The starting design was a 120-residue nanobody, modelled against a helix, a strand and nearby loops toward the C-terminus of an N-acetyltransferase from Bacillota. All structures and outcomes described here were predicted by computation, and none was measured.

Target sequence: MKIEYKEGLIVLKDQDEEVGYIKYVRKEENVIDVISTVVHEKYQGQGMAGKLFDALMGYVKDNSLKIIPSCSYIKKKLIKLPNSSDFLHK

Starting binder: EVQLLESGGGLVQPGGSLRLSCAASGFTFSDADMSWVRQAPGKGPEWVSAIYSEGGTKDYADSVKGRFTISRDNSKNTLYLQMNSLRAEDTAVYYCAKYSFTGGKWSLYRGQGTLVTVSS

In silico complex, binder last:
Amino acid sequence: MKIEYKEGLIVLKDQDEEVGYIKYVRKEENVIDVISTVVHEKYQGQGMAGKLFDALMGYVKDNSLKIIPSCSYIKKKLIKLPNSSDFLHK
Amino acid sequence: EVQLLESGGGLVQPGGSLRLSCAASGFTFSDADMSWVRQAPGKGPEWVSAIYSEGGTKDYADSVKGRFTISRDNSKNTLYLQMNSLRAEDTAVYYCAKYSFTGGKWSLYRGQGTLVTVSS
């Protein structure tokens, strides 16, 4: 499985097949609004949304970003992280 | 200003039960996603449970699933954690935490905590 990064999009691929993605909108140079998380039906129930979340957190850390968690999945994942305040937009 | 006041902690034997309460003020309680986080002595914080404002969905950490029940009473601005079948590893300070999205910003607040000690 590979992660591809494009502005506004974090994509999980299995070779050449798209598994799912996280879509975001940049609000400021260091602030992104994460608006959706999608796992295609073939890949659902296999932990793929979690892989996308981990990729998002790595991307955020590597780029010193802050998150607006408009996506309900990402919001729920962040609530479960005790240190999530380090990543949230103030 | 946001205030969160936990209560209900104490000393209890293994296998016992406690009910924690969190009295909330300074915000629209029914709009807030709420959680319990605990911190054992000398350890980092650990998420325990969450209850979401939309749909009332509840989530639990694997370590407490089946033993703990989170609930809320929006008419009393109060969050609860019913803890059953307590174990020594549940010993921690328990914090009520509030999450809200207001004005394009996430807000994370927690109270001062209530100590739960599970000991023979």

Residues are numbered sequentially along each chain, not by an antibody scheme. The binder formed salt bridges with the target helix, from D33 in CDR1 to K75 and from D59 in CDR2 to K80. Its W47, Y52 and Y99 rested on the same helix. In CDR3, F101 lay against target I68, while W106 sat among target P69, K75 and L88. Binder P45, K105 and L108 met target P82, K90 and S85, respectively. This design served as the first lead.

## Mutant 1: D33V

Binder D33, which paired with target K75 and lay against I79, was changed to valine. With this mutation in the binder, predicted affinity fell sharply, and the starting design remained the current lead. The mutant could not be placed on the target with confidence. Valine has no charge to offer a lysine, so loss of the salt bridge was the likely cause.

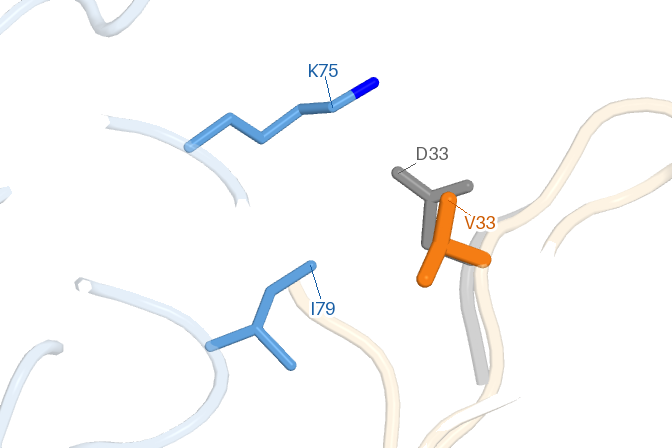
D33V laid onto the earlier pose, with the old side chain in gray, the new one in orange, and target K75 and I79 in blue. Each close-up shows one of several predicted models, with close polar atoms joined by dashes; the text follows the consensus of the predictions, so the two can differ.

## Mutant 2: Y99L

Leucine replaced Y99 in CDR3, which packed against target I79 and hydrogen-bonded to its backbone. The binder bearing Y99L was predicted to hold the target less well than the current lead, so tyrosine stayed. No reliable binding arrangement emerged. Leucine is hydrophobic but shorter, and it may have missed the reach of the ring or its hydroxyl.

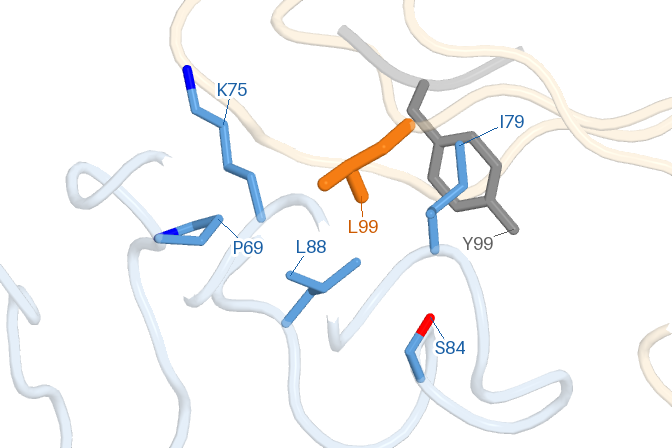
Y99L with target P69, K75, I79, S84 and L88.

## Mutant 3: L108E

L108 in CDR3, which rested on target S85, became glutamate. In modelled binding, the result was a gain, and this mutant became the current lead. E108 only grazed S85, and binder Y99 lost its hydrogen bond to the backbone of target I79. These contacts did not explain the gain, although a charged side chain may have suited this polar edge better than leucine.

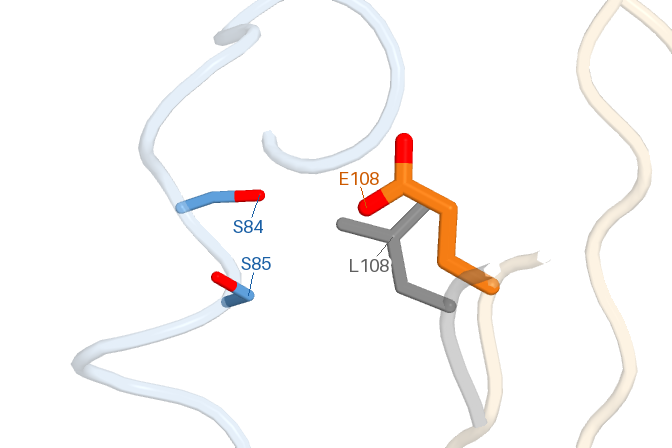
L108E beside target S84 and S85.

## Mutant 4: G104Y

G104 in CDR3 lay just within reach of target I68 and H89 and was mutated to tyrosine. The predicted effect on complex formation was about nil, and the mutation was not kept. The new ring packed against target I68. Perhaps that contact only offset the cost of giving up glycine's backbone freedom. An added contact need not improve a design.

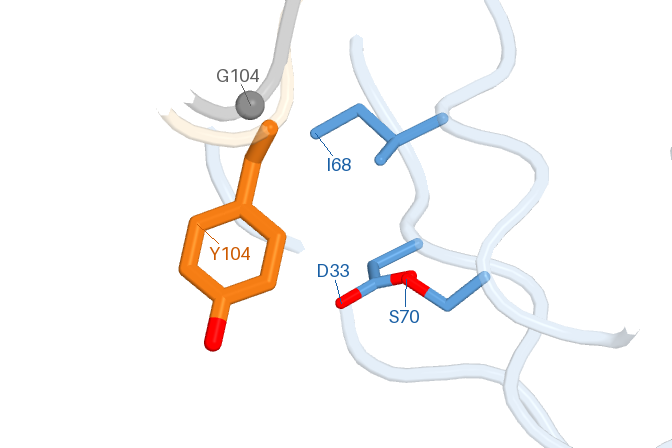
G104Y with the target's own D33, I68 and S70.

## Mutant 5: D33S

Serine took the place of binder D33, the salt-bridge partner of target K75. Once it was introduced, computed affinity dropped far below that of the current lead, and aspartate was retained. The mutant had no dependable pose. Serine is small and can hydrogen-bond, but it is neutral, which suggested that polarity alone could not stand in for the charge.

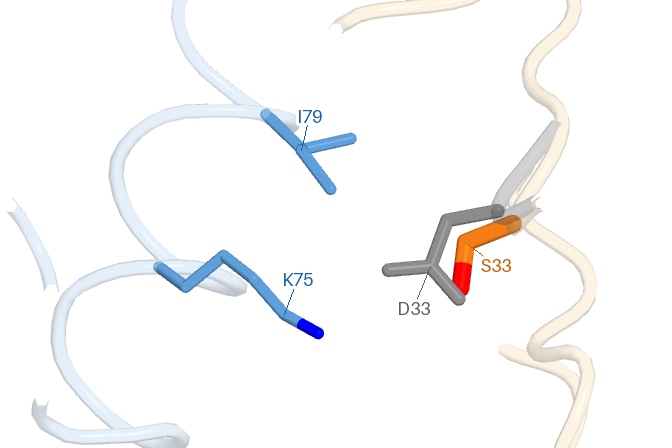
D33S superimposed on the earlier pose, near target K75 and I79.

## Mutant 6: E108F

Binder E108, in faint contact with target S85, was changed to phenylalanine. This mutant was expected to bind far more weakly than the current lead and was set aside. Its position on the target was uncertain. Both leucine and phenylalanine had now ranked below glutamate, so the position appeared to prefer a polar or acidic side chain. The many lysines on this part of the target may have favored a negative charge even without direct pairing.

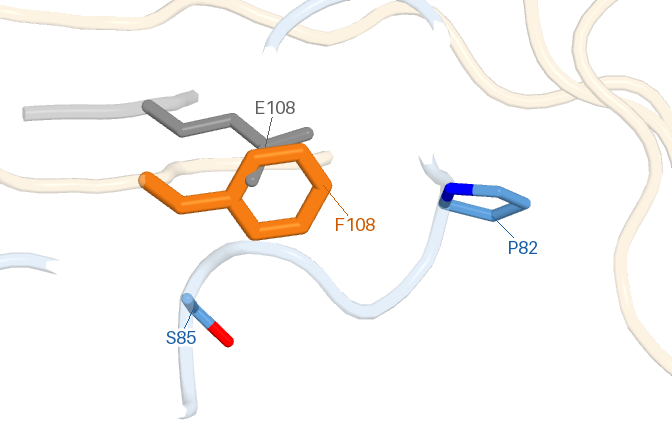
E108F with target P82 and S85.

## Mutant 7: Y52Q

Y52 in CDR2, which lay along target K76, was replaced by glutamine. The binding prediction showed a large loss relative to the current lead, so tyrosine was kept. No trustworthy complex was obtained. An aromatic ring offers a broad face to the long hydrocarbon stem of a lysine, and a flexible amide probably could not give the same support.

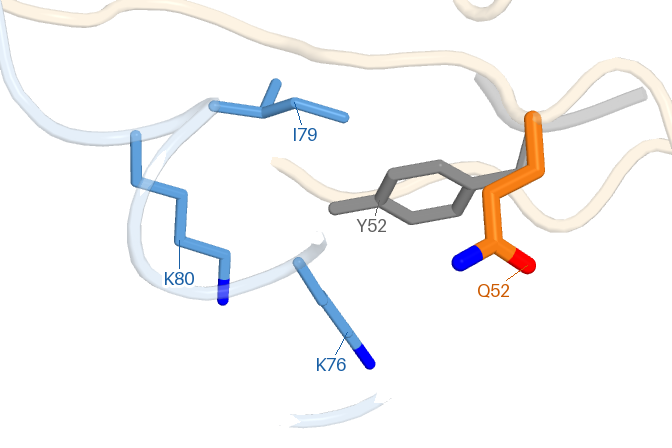
Y52Q with target K76, I79 and K80.

## Mutant 8: F29I

F29 in CDR1 had no consistent contact with the target and was mutated to isoleucine. The consequence for modelled complex formation was a gain, and the current lead now carried F29I along with L108E. I29 made no steady contact either, so the interface offered no direct explanation. This position usually packs into the nanobody itself, and the mutation may have adjusted the loop that presents binder D33.

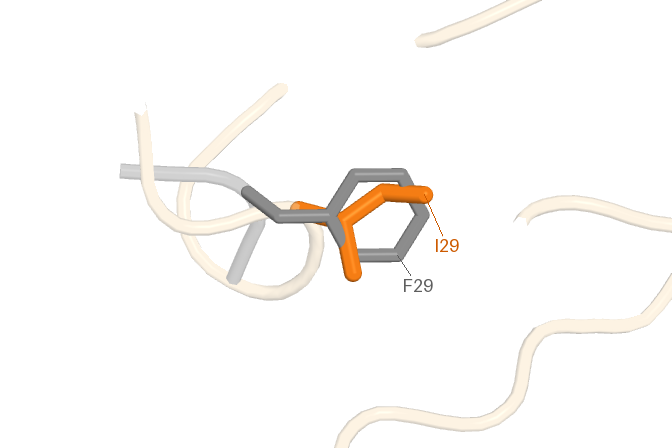
F29I, with no target residue close enough to be drawn.

## Mutant 9: W106K

In the current lead, binder W106 nestled among target P69, K75, I79 and L88, and its backbone hydrogen-bonded to that of H89. When lysine was put in its place, predicted affinity fell steeply, and the mutation was dropped.

The binder shifted on the target. K106 packed against target L78 and hydrogen-bonded to the backbones of L78 and L81. Binder F101 left target I68 for K75 and I79, and binder Y52 gained contact with I79. The tryptophan had probably anchored the original pose, and the new contacts did not appear to make up for it.

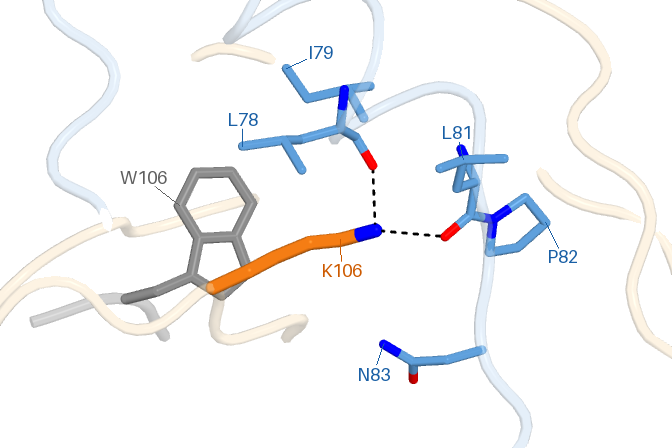
W106K with the old binder laid onto the new pose, showing target L78, I79, L81, P82 and N83.

## Mutant 10: D33F

Binder D33, here touching target I79 as well as pairing with K75, became phenylalanine. The binder bearing D33F was predicted to stick far less well than the current lead, which stayed unchanged. No clear pose was found. A ring could in principle pack against isoleucine, but this one removed the charge and may also have crowded the helix.

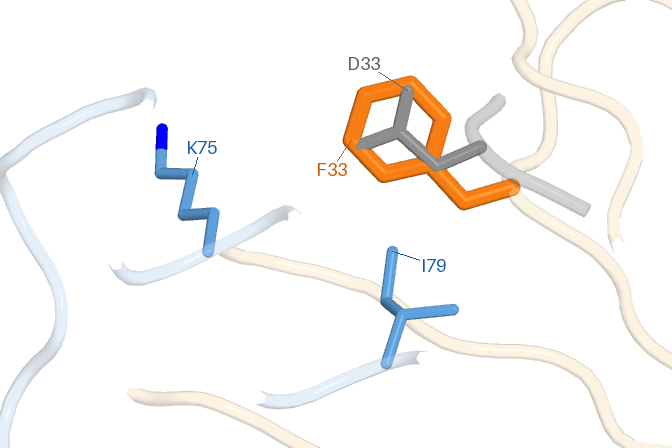
D33F beside target K75 and I79.

## Mutant 11: D59W

D59 in CDR2 both packed against target K80 and formed a salt bridge with it. It was mutated to tryptophan. For computed binding, the result was a heavy loss, and aspartate stayed. The mutant's placement was too uncertain to read contacts from it. Loss of the charge pair was a plausible cause, although this single substitution could not separate that from the added bulk.

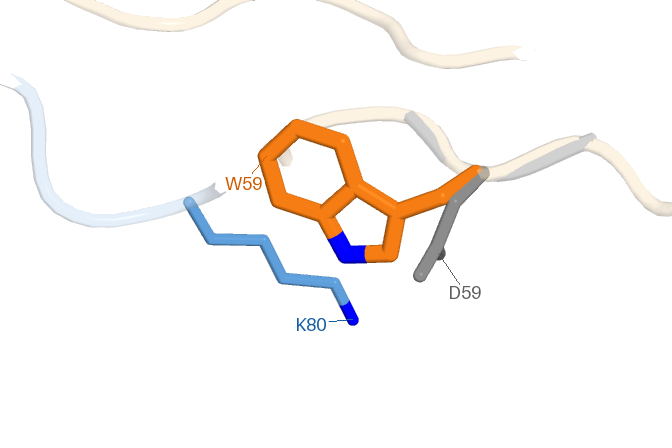
D59W overlaid on the earlier pose, next to target K80.

## Mutant 12: G104V

Valine replaced binder G104, which brushed target I68 and H89. The predicted consequence for complex formation was a loss, so glycine was retained. V104 touched the same residues just as lightly. Size alone was an unlikely cause, since the larger tyrosine had been tolerated. Valine branches close to the backbone and may have restricted the loop without adding any packing in return.

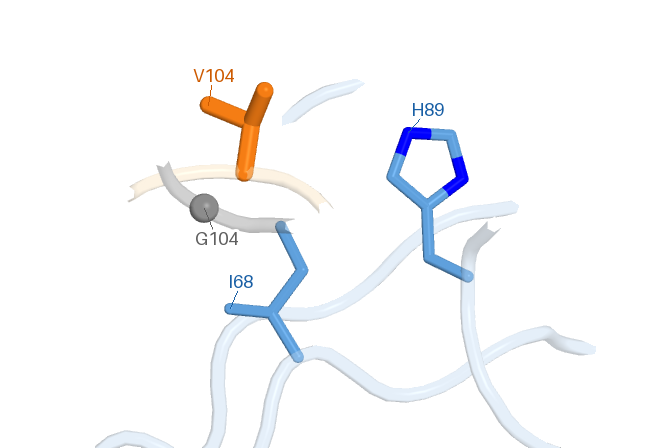
G104V with target I68 and H89.

## Mutant 13: F101L

F101 in CDR3, which covered I68 and P69 on the target strand, was changed to leucine. With this mutation, predicted affinity rose, and F101L joined F29I and L108E in the current lead. L101 kept both strand contacts, while binder D33 ceased to pack against target I79. No new contact accounted for the gain, but the smaller aliphatic side chain may have fitted this hydrophobic patch more comfortably than a flat ring.

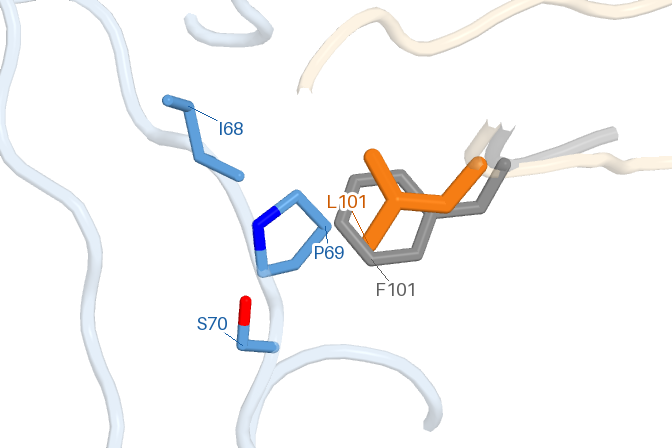
F101L with target I68, P69 and S70.

## Mutant 14: W106F

Phenylalanine replaced binder W106, which packed against target P69, K75, I79 and L88 and shared a backbone hydrogen bond with H89. The mutant was modelled as binding much more weakly than the current lead and was not carried forward. F106 nevertheless kept all of those contacts, so they did not explain the loss. The smaller ring probably filled the site less completely. Together with W106K, this suggested a need for a large aromatic surface.

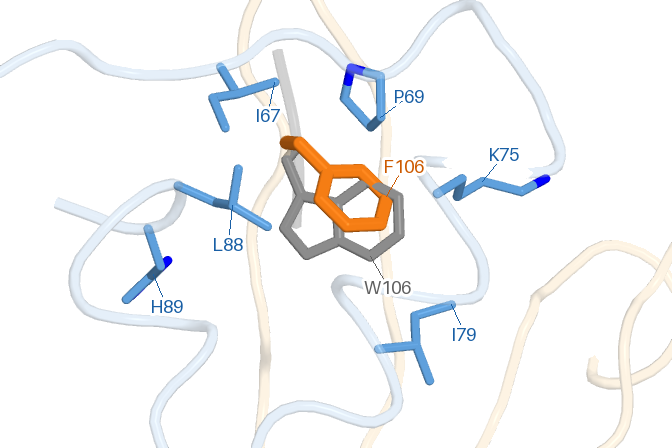
W106F among target I67, P69, K75, I79, L88 and H89.

## Mutant 15: L101Y

Binder L101, resting on target I68 and P69, was mutated to tyrosine. Predicted binding came out far below that of the current lead, and leucine was kept. Y101 still met I68 but no longer packed against P69. Both aromatic residues had now ranked below leucine, consistent with a patch that suited a compact side chain. The hydroxyl may have carried a further cost beside a nonpolar surface.

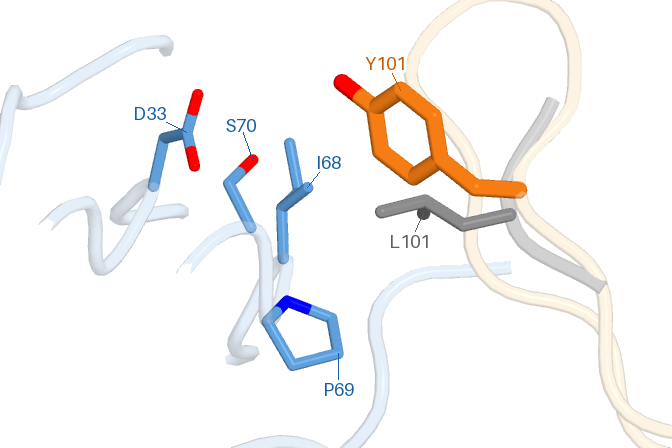
L101Y with the target's own D33, I68, P69 and S70.

## Mutant 16: D33G

Binder D33, still paired with target K75, was changed to glycine. The computed effect on complex formation was a large loss, and the current lead stood. The mutant settled into no convincing pose. Valine, serine, phenylalanine and glycine differ widely in size and polarity, yet all fared poorly here, so the missing negative charge was the simplest shared explanation.

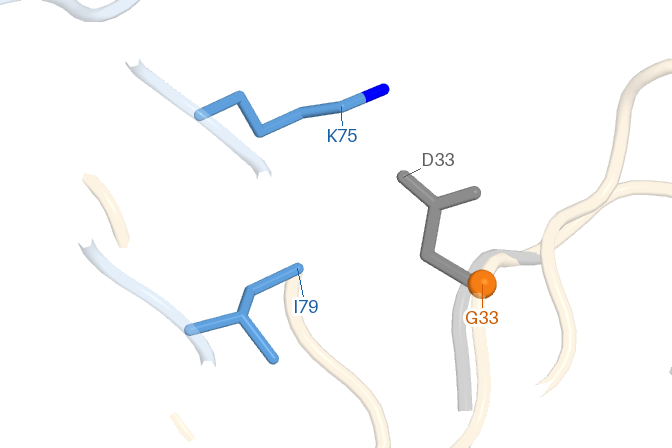
D33G placed on the earlier pose, with target K75 and I79.

## The highest-ranked design

The best design in the series carried F29I, F101L and L108E. It was predicted to bind far better than the starting design, and its interface was modelled with confidence.

Final binder: EVQLLESGGGLVQPGGSLRLSCAASGFTISDADMSWVRQAPGKGPEWVSAIYSEGGTKDYADSVKGRFTISRDNSKNTLYLQMNSLRAEDTAVYYCAKYSLTGGKWSEYRGQGTLVTVSS

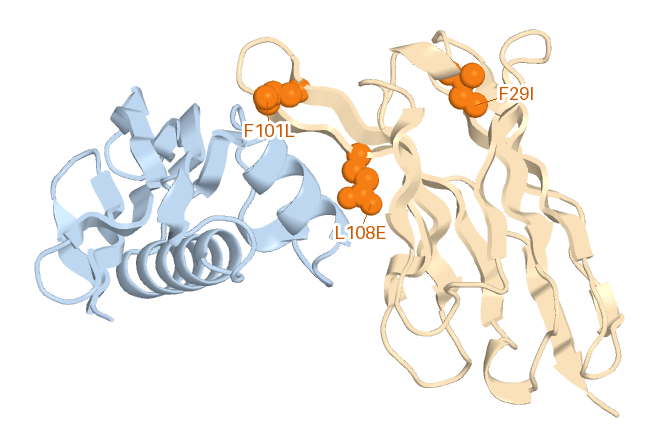
The whole final complex, with the target in pale blue, the binder in pale orange, and the side chains changed by F29I, F101L and L108E as orange spheres.

The predictions favored a binder that met the target helix with both charge and aromatic packing. Aspartates at binder positions 33 and 59 paired with target K75 and K80. Tyrosines at 52 and 99 covered target K76 and I79, while framework W47, which was never varied, lay against I79 and K80. In CDR3, the preferred residues were a full-sized tryptophan at 106, set among target P69, K75, I79 and L88, and a compact leucine at 101, against target I68 and P69.

Outside this core, the predictions favored glutamate at binder position 108 and isoleucine at 29, and accepted glycine or tyrosine at 104. They argued against removing either aspartate, trading the interface tyrosines for the nonaromatic residues tried, or replacing W106 even with phenylalanine. They also disfavored an aromatic ring at 101, valine at 104 and a hydrophobic side chain at 108.